# Nanobody interface with a Pseudomonas Fis family regulator

A tryptophan on a β-strand is the landmark of this site on the target, a Fis family transcriptional regulator from Pseudomonas. Helices from near both ends of the chain complete the surface. All structures and binding outcomes here come from computation, not measurement.

Target sequence: MPPGKRELARIERRLMTTLTEACETAKGEIEGFTWLTHAADLNALAETLNVIWVFETQADRKRALVNAKARIFELTALALNEANIDLIPSNLNVRFDSEEECQRTHGGDWNTRLTQSRVSKGG

Starting nanobody (VHH): QVQLQESGGGLVQAGGSLRLSCAASGRTFSSLTMGWYRQAPGKEREFVATIFPIVFTYYADSVKGRFTISRDNAKNTVYLQMNSLKPEDTAVYYCAASTHTAGSYPGGHEPFYNYWGQGTQVTVSS

This is the structural model for those sequences.
Amino acid sequence: MPPGKRELARIERRLMTTLTEACETAKGEIEGFTWLTHAADLNALAETLNVIWVFETQADRKRALVNAKARIFELTALALNEANIDLIPSNLNVRFDSEEECQRTHGGDWNTRLTQSRVSKGG
Amino acid sequence: QVQLQESGGGLVQAGGSLRLSCAASGRTFSSLTMGWYRQAPGKEREFVATIFPIVFTYYADSVKGRFTISRDNAKNTVYLQMNSLKPEDTAVYYCAASTHTAGSYPGGHEPFYNYWGQGTQVTVSS
Repeated sequence: MPPGKRELARIERRLMTTLTEACETAKGEIEGFTWLTHAADLNALAETLNVIWVFETQADRKRALVNAKARIFELTALALNEANIDLIPSNLNVRFDSEEECQRTHGGDWNTRLTQSRVSKGG
Repeated sequence: QVQLQESGGGLVQAGGSLRLSCAASGRTFSSLTMGWYRQAPGKEREFVATIFPIVFTYYADSVKGRFTISRDNAKNTVYLQMNSLKPEDTAVYYCAASTHTAGSYPGGHEPFYNYWGQGTQVTVSS
């Protein structure tokens, strides 16, 4: 039986809290990290959830993929677990992006970039 | 397309209160993340408050406990209740919206918002 709208809203509210905590932790640990966001359809939260970690530059993003990837996956998984979102590890959708790339391709328009990247799964 | 119109600004003495309103049109309001920003003369625009579609709120430290953001989806309106106003709250207040329903962390990442109102002046006299 799928959870009702009230329960899904509670789960997402908890996720916003736990992602804020993950962000605060990461800002103290991870060079070049600036902000993160999630995208999800509330009616299909576990199936549609993406967490996007954004860095200032492409160089910062690439360095984090080498030096901080495991930590970022850990912080993301912890946030989801604390929000009672039970995902198998292979389904954890974590993406790395940068302000520099958003500026280059979308003129800094994150709404458009985030919407288009949901369509492009292979990225 | 989202169009935003602020109202409710004005002159108030320190310690007083004001309530700002922002009427939204164009897209389904209930799916918008809404925020308030402010800009004092000669300063960069700064984050004040945000409210998500699921009524989760986030505030700048400088306004916590004094300001309350709320929304009324039936009226397509977001509000900023400002209490215990100080001269340093003097600024043009801007309403902002994003069609990305999840918002940003930390809340108030300005490039996340892609629709903006014209602003309403709030002046707090000592």

Numbering is sequential along each chain and follows no antibody scheme. Every substitution is in the nanobody, and each mutant is built from and compared with the template, the best design so far.

## CDR2 and the flanks of CDR3

At the start, CDR2 lies against the target's Arg13–Met16 helix, while CDR3 follows the target's Trp35 strand and reaches its Asn111 helix.

The Ile54→Ser, Ser104→Thr mutant brings no predicted gain or loss, and the template stays. Ile54 rests against target Glu12, Arg13 and Met16, whereas serine only grazes the last two. Thr104 meets target Trp35 as serine does.

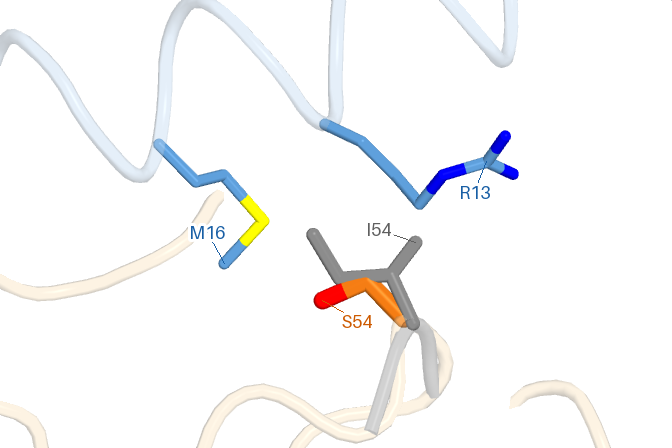
Ile54→Ser beside target Arg13 and Met16, with the old binder laid onto the new pose, the old side chain gray, the new one orange and target residues blue. Here and below, any dashes link polar atoms that lie close in one sampled model; the text goes by what most predictions agree on, which may be fewer bonds.

Predicted affinity after Phe52→Thr, His100→Leu and Pro106→Met stands below the template's. In the template, Phe52 contacts target Met16, His100 hydrogen-bonds to target Thr37, and Pro106 skims the surface near target Trp35. The mutant cannot be placed reliably, so contacts do not explain the loss.

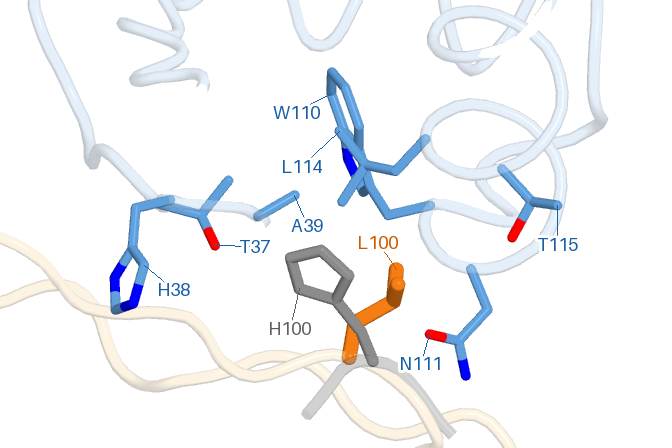
His100→Leu, laid onto the earlier design's pose, near target Thr37, Asn111 and Leu114.

With Phe52→Met and Pro111→Tyr, modelled binding is diminished. A flexible chain replaces the ring beside target Met16, and a bulky ring replaces a CDR3 proline that brushes target Gly108 and Trp110. The pose is again uncertain, and neither substitution can be singled out.

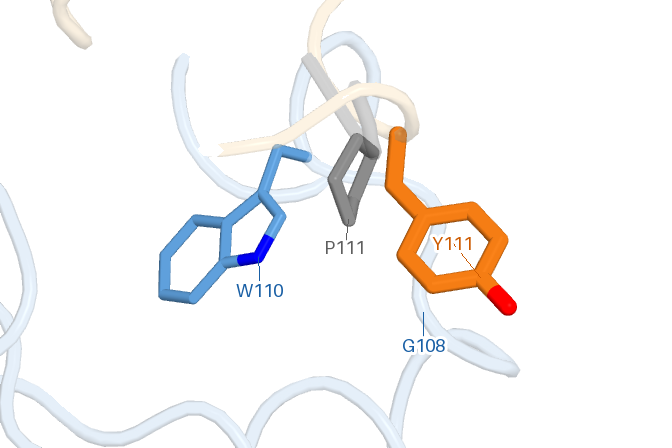
Pro111→Tyr, laid onto the earlier design's pose, near target Gly108 and Trp110.

The His100→Leu, Pro111→Gly mutant is a keeper, predicted to bind far better. Leu100 gives up the hydrogen bond to target Thr37 and lies against target Asn111 and Leu114. Gly111 makes main-chain hydrogen bonds with target Trp110 and Asn111, and binder Phe112 settles onto that tryptophan. Leucine plausibly suits its nonpolar neighbor, while glycine supplies flexibility and the amide hydrogen that proline lacks. Their shares are unknown, and both enter the template.

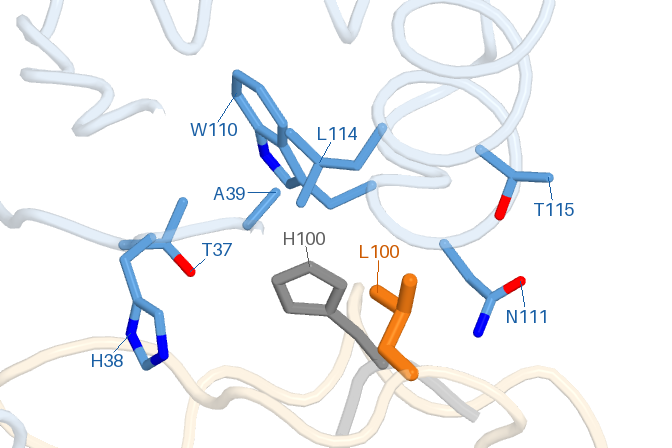
His100→Leu among target Thr37, Asn111, Leu114 and Thr115.

## CDR2 on the Met16 helix

Computed affinity after Ile54→Ser alone stands about level with the template's, so isoleucine stays. Serine loses the packing against target Glu12 and Met16 but still touches target Arg13 and keeps its backbone hydrogen bond to it. The larger side chain appears to add little.

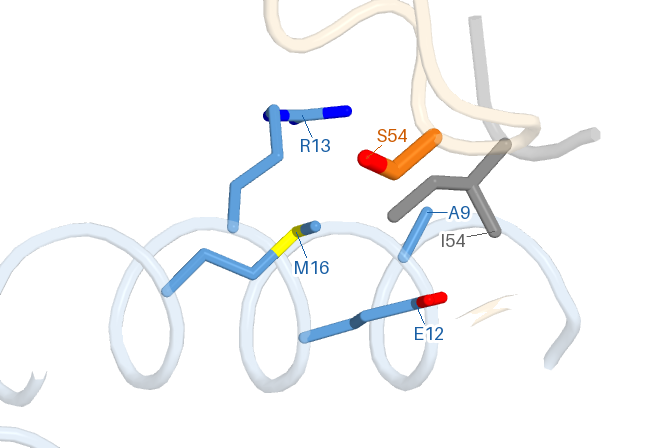
Ile54→Ser facing target Ala9, Glu12, Arg13 and Met16.

With Phe52→Ser, predicted binding is preserved, and the template is unchanged. Serine still reaches target Met16, while binder Phe56 gains contact with target Thr17 and binder Pro106 with target Cys23. The aromatic ring seems dispensable.

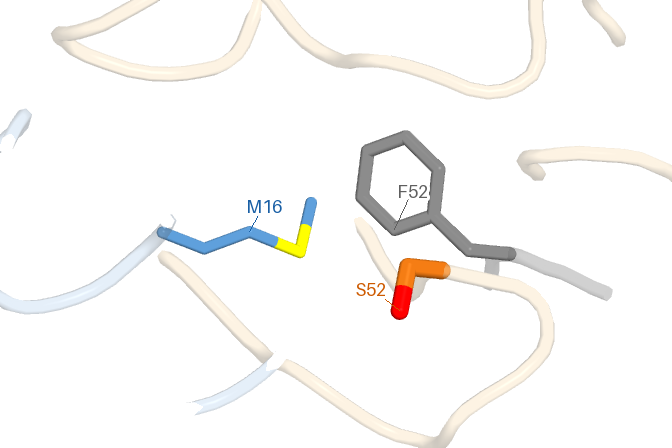
Phe52→Ser next to target Met16.

## CDR3 along the Trp35 strand

The Val55→Gly, Ala102→Gly, Ser104→Thr mutant is predicted to bind better and becomes the template. Gly55 lightly touches target Arg13, where valine has no steady contact, and Thr104 stays on target Trp35. Gly102 gives up alanine's packing against target His38, and neighboring binder Gly103 now hydrogen-bonds with that histidine. Removing the methyl may let the loop lie closer to the strand, although this mutant does not separate the substitutions.

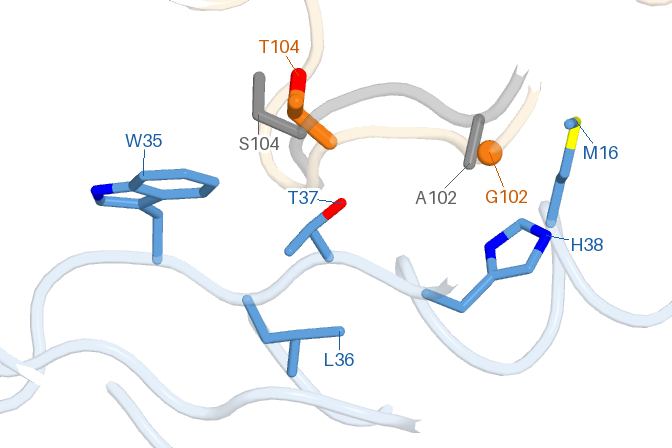
Ser104→Thr and Ala102→Gly beside target Met16 and Trp35 through His38.

Expected affinity after Phe52→Leu and Tyr105→Glu falls far below the template's. Tyr105 fills a groove between the target's helix (Met16, Leu19, Thr20, Cys23) and strand (Leu36, Thr37), and hydrogen-bonds to target His38. Glutamate instead forms a salt bridge with target Lys27. The pose shifts, binder Thr104 moves toward the groove, and Leu52 only brushes target Thr20. A charge probably fits this largely nonpolar groove poorly.

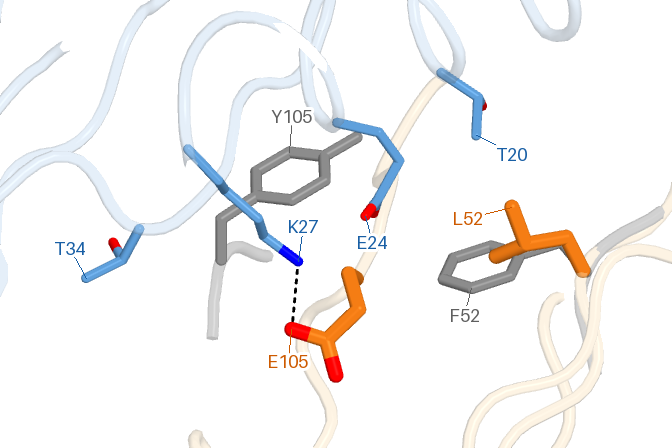
Tyr105→Glu and Phe52→Leu near target Thr20, Glu24 and Lys27, with the old binder laid onto the new pose.

With Gly102→Thr, computed binding is diminished. Threonine contacts target His38 more closely than glycine and hydrogen-bonds to its backbone, but binder Gly103 loses its own bonds to that residue. The added side chain seems to cost more in main-chain pairing than it returns.

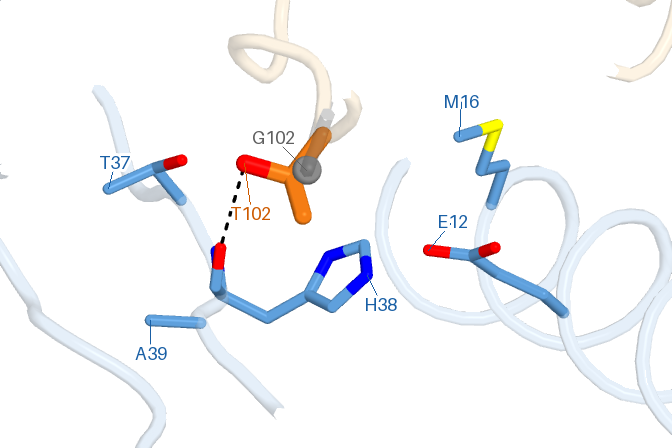
Gly102→Thr near target Met16, His38 and Ala39.

The Thr104→Tyr, Tyr105→Phe mutant is dropped, with far worse predicted binding. The two positions trade places: Tyr104 takes over contacts with target Thr20, Cys23 and the Leu36 backbone, while Phe105 moves onto target Trp35. Binder Gly103 loses its bonds to target His38, suggesting that the loop has slipped out of register.

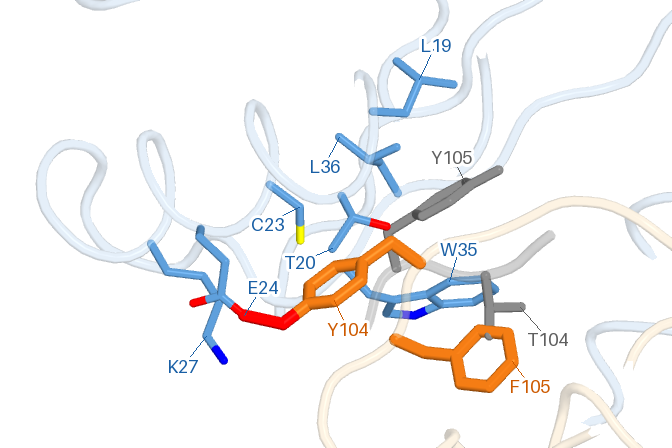
Tyr105→Phe and Thr104→Tyr among target Thr20, Cys23, Glu24, Trp35 and Leu36.

Modelled affinity after Ile54→Thr, Gly102→Ala and Tyr105→Phe stands far below the template's. Thr54 holds only target Arg13, and Ala102 makes little contact. Phe105 leaves the groove and just grazes target Trp35, while binder Gly103 loses bonds to target Thr37 and His38. The vacated groove is a likely cause, though any of the substitutions could contribute.

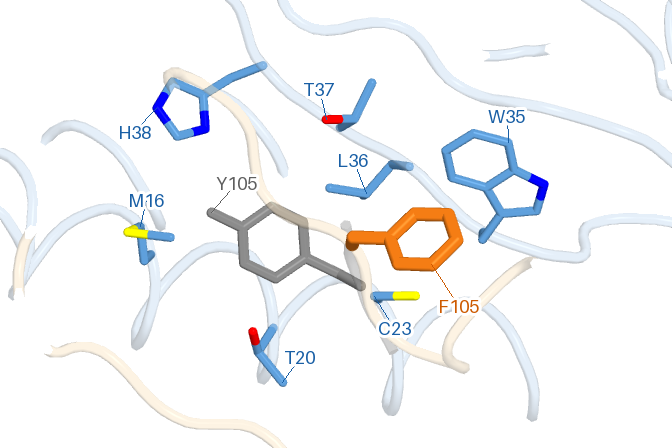
Tyr105→Phe with target Met16, Thr20, Trp35 and His38.

## The flanking helices and the central groove

With Ile54→Pro, Phe56→Val and Leu100→Asp, predicted binding is diminished. Both new CDR2 residues still lie against target Arg13 and Met16, although Pro54 lacks isoleucine's backbone hydrogen bond and wider reach. Asp100 exchanges packing against target Asn111 and Leu114 for a salt bridge with target Arg118, which apparently does not cover the combined losses.

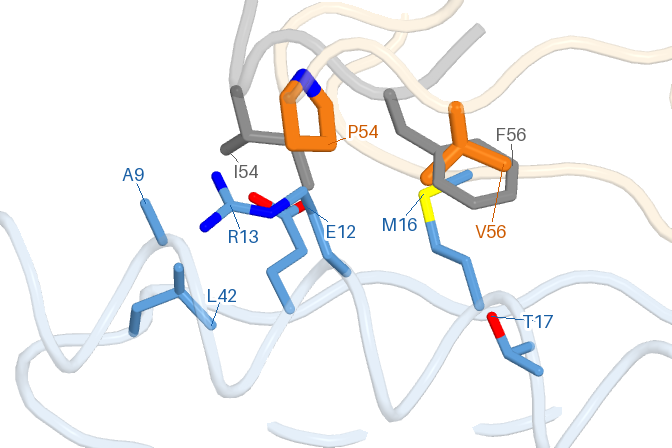
Ile54→Pro and Phe56→Val facing target Ala9, Glu12, Arg13 and Met16.

The Phe52→Ser mutant of the current template is predicted to bind better and is carried forward. Serine scarcely reaches target Met16, and CDR2 sheds some other packing. In CDR3, however, Leu100 gains contact with target Thr115, and Thr101 hydrogen-bonds to target Ala40 and Arg118. The smaller residue may let CDR3 seat more fully. The same substitution is neutral in the earlier template, so its value seems to depend on the rest of the loops.

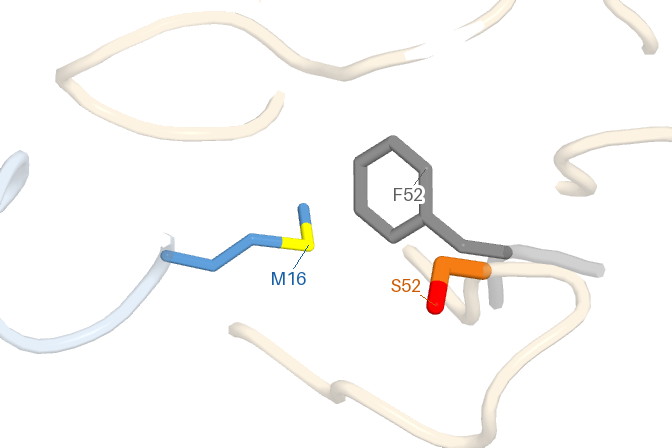
Phe52→Ser beside target Met16.

Predicted affinity after Leu100→Glu stands below the template's. Glutamate keeps contact with target Leu114, hydrogen-bonds to target Thr115 and forms a salt bridge with target Arg118. Meanwhile, binder Thr101 loses its bond to that arginine, and binder Gly103 a bond to target His38. The new polar contacts may not repay these losses and the cost of stripping water from a carboxylate.

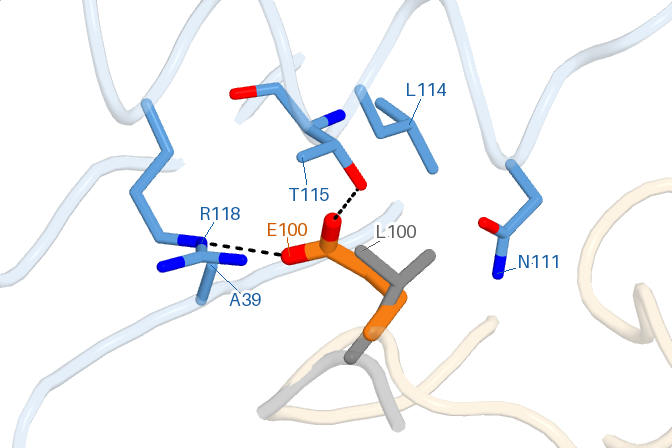
Leu100→Glu among target Leu114, Thr115 and Arg118.

With Gly102→Ala and Tyr105→Phe, modelled binding is greatly diminished. Phenylalanine keeps tyrosine's packing in the groove but has no hydroxyl to bond with target His38. Ala102 presses against that histidine, binder Gly103 loses its main-chain pairing with it, and binder Thr101 loses its bonds to target Ala40 and Arg118. The missing hydroxyl and the added methyl may both matter.

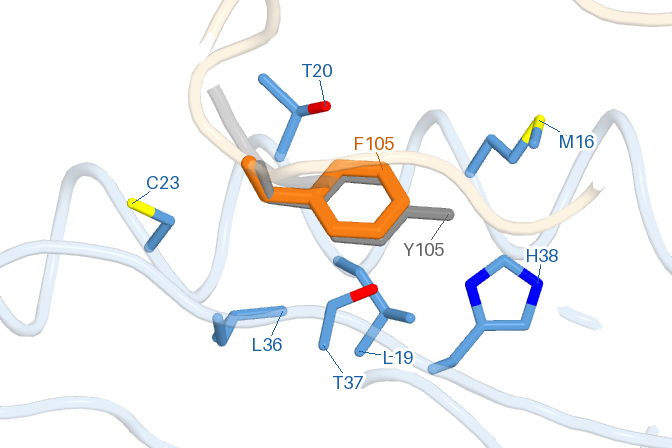
Tyr105→Phe among target Met16, Leu19, Thr20, Cys23, Leu36 and His38.

## The whole interface

The best design carries Phe52→Ser, Val55→Gly, His100→Leu, Ala102→Gly, Ser104→Thr and Pro111→Gly. It is predicted to bind far better than the start, with a confidently modelled interface.

Final sequence: QVQLQESGGGLVQAGGSLRLSCAASGRTFSSLTMGWYRQAPGKEREFVATISPIGFTYYADSVKGRFTISRDNAKNTVYLQMNSLKPEDTAVYYCAASTLTGGTYPGGHEGFYNYWGQGTQVTVSS

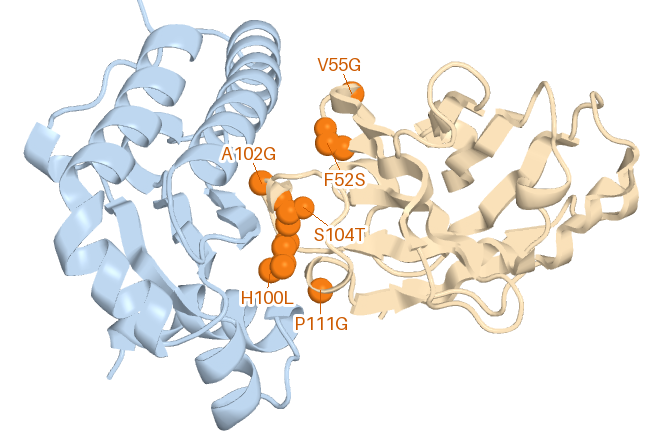
The final complex, with the target pale blue, the binder pale orange and side chains that differ from the start as orange spheres.

The predictions favor an interface carried by CDR3, with Tyr105 in the groove and bonded to target His38. Every mutant replacing this tyrosine fares far worse, though none changes it alone. Along the strand, they favor glycine at binder position 102, apparently leaving Gly103 free to pair with the target backbone, and a small residue such as threonine at 104 against target Trp35. At the target's Asn111 helix, they favor nonpolar Leu100 together with Gly111 and its free backbone amide. CDR2 is more tolerant, accepting serine at 54 and preferring serine to phenylalanine at 52 in the later template.

The predictions argue against acidic residues at binder position 100, even when a salt bridge forms, against added bulk at 102, and against combinations that shift CDR3 along the strand.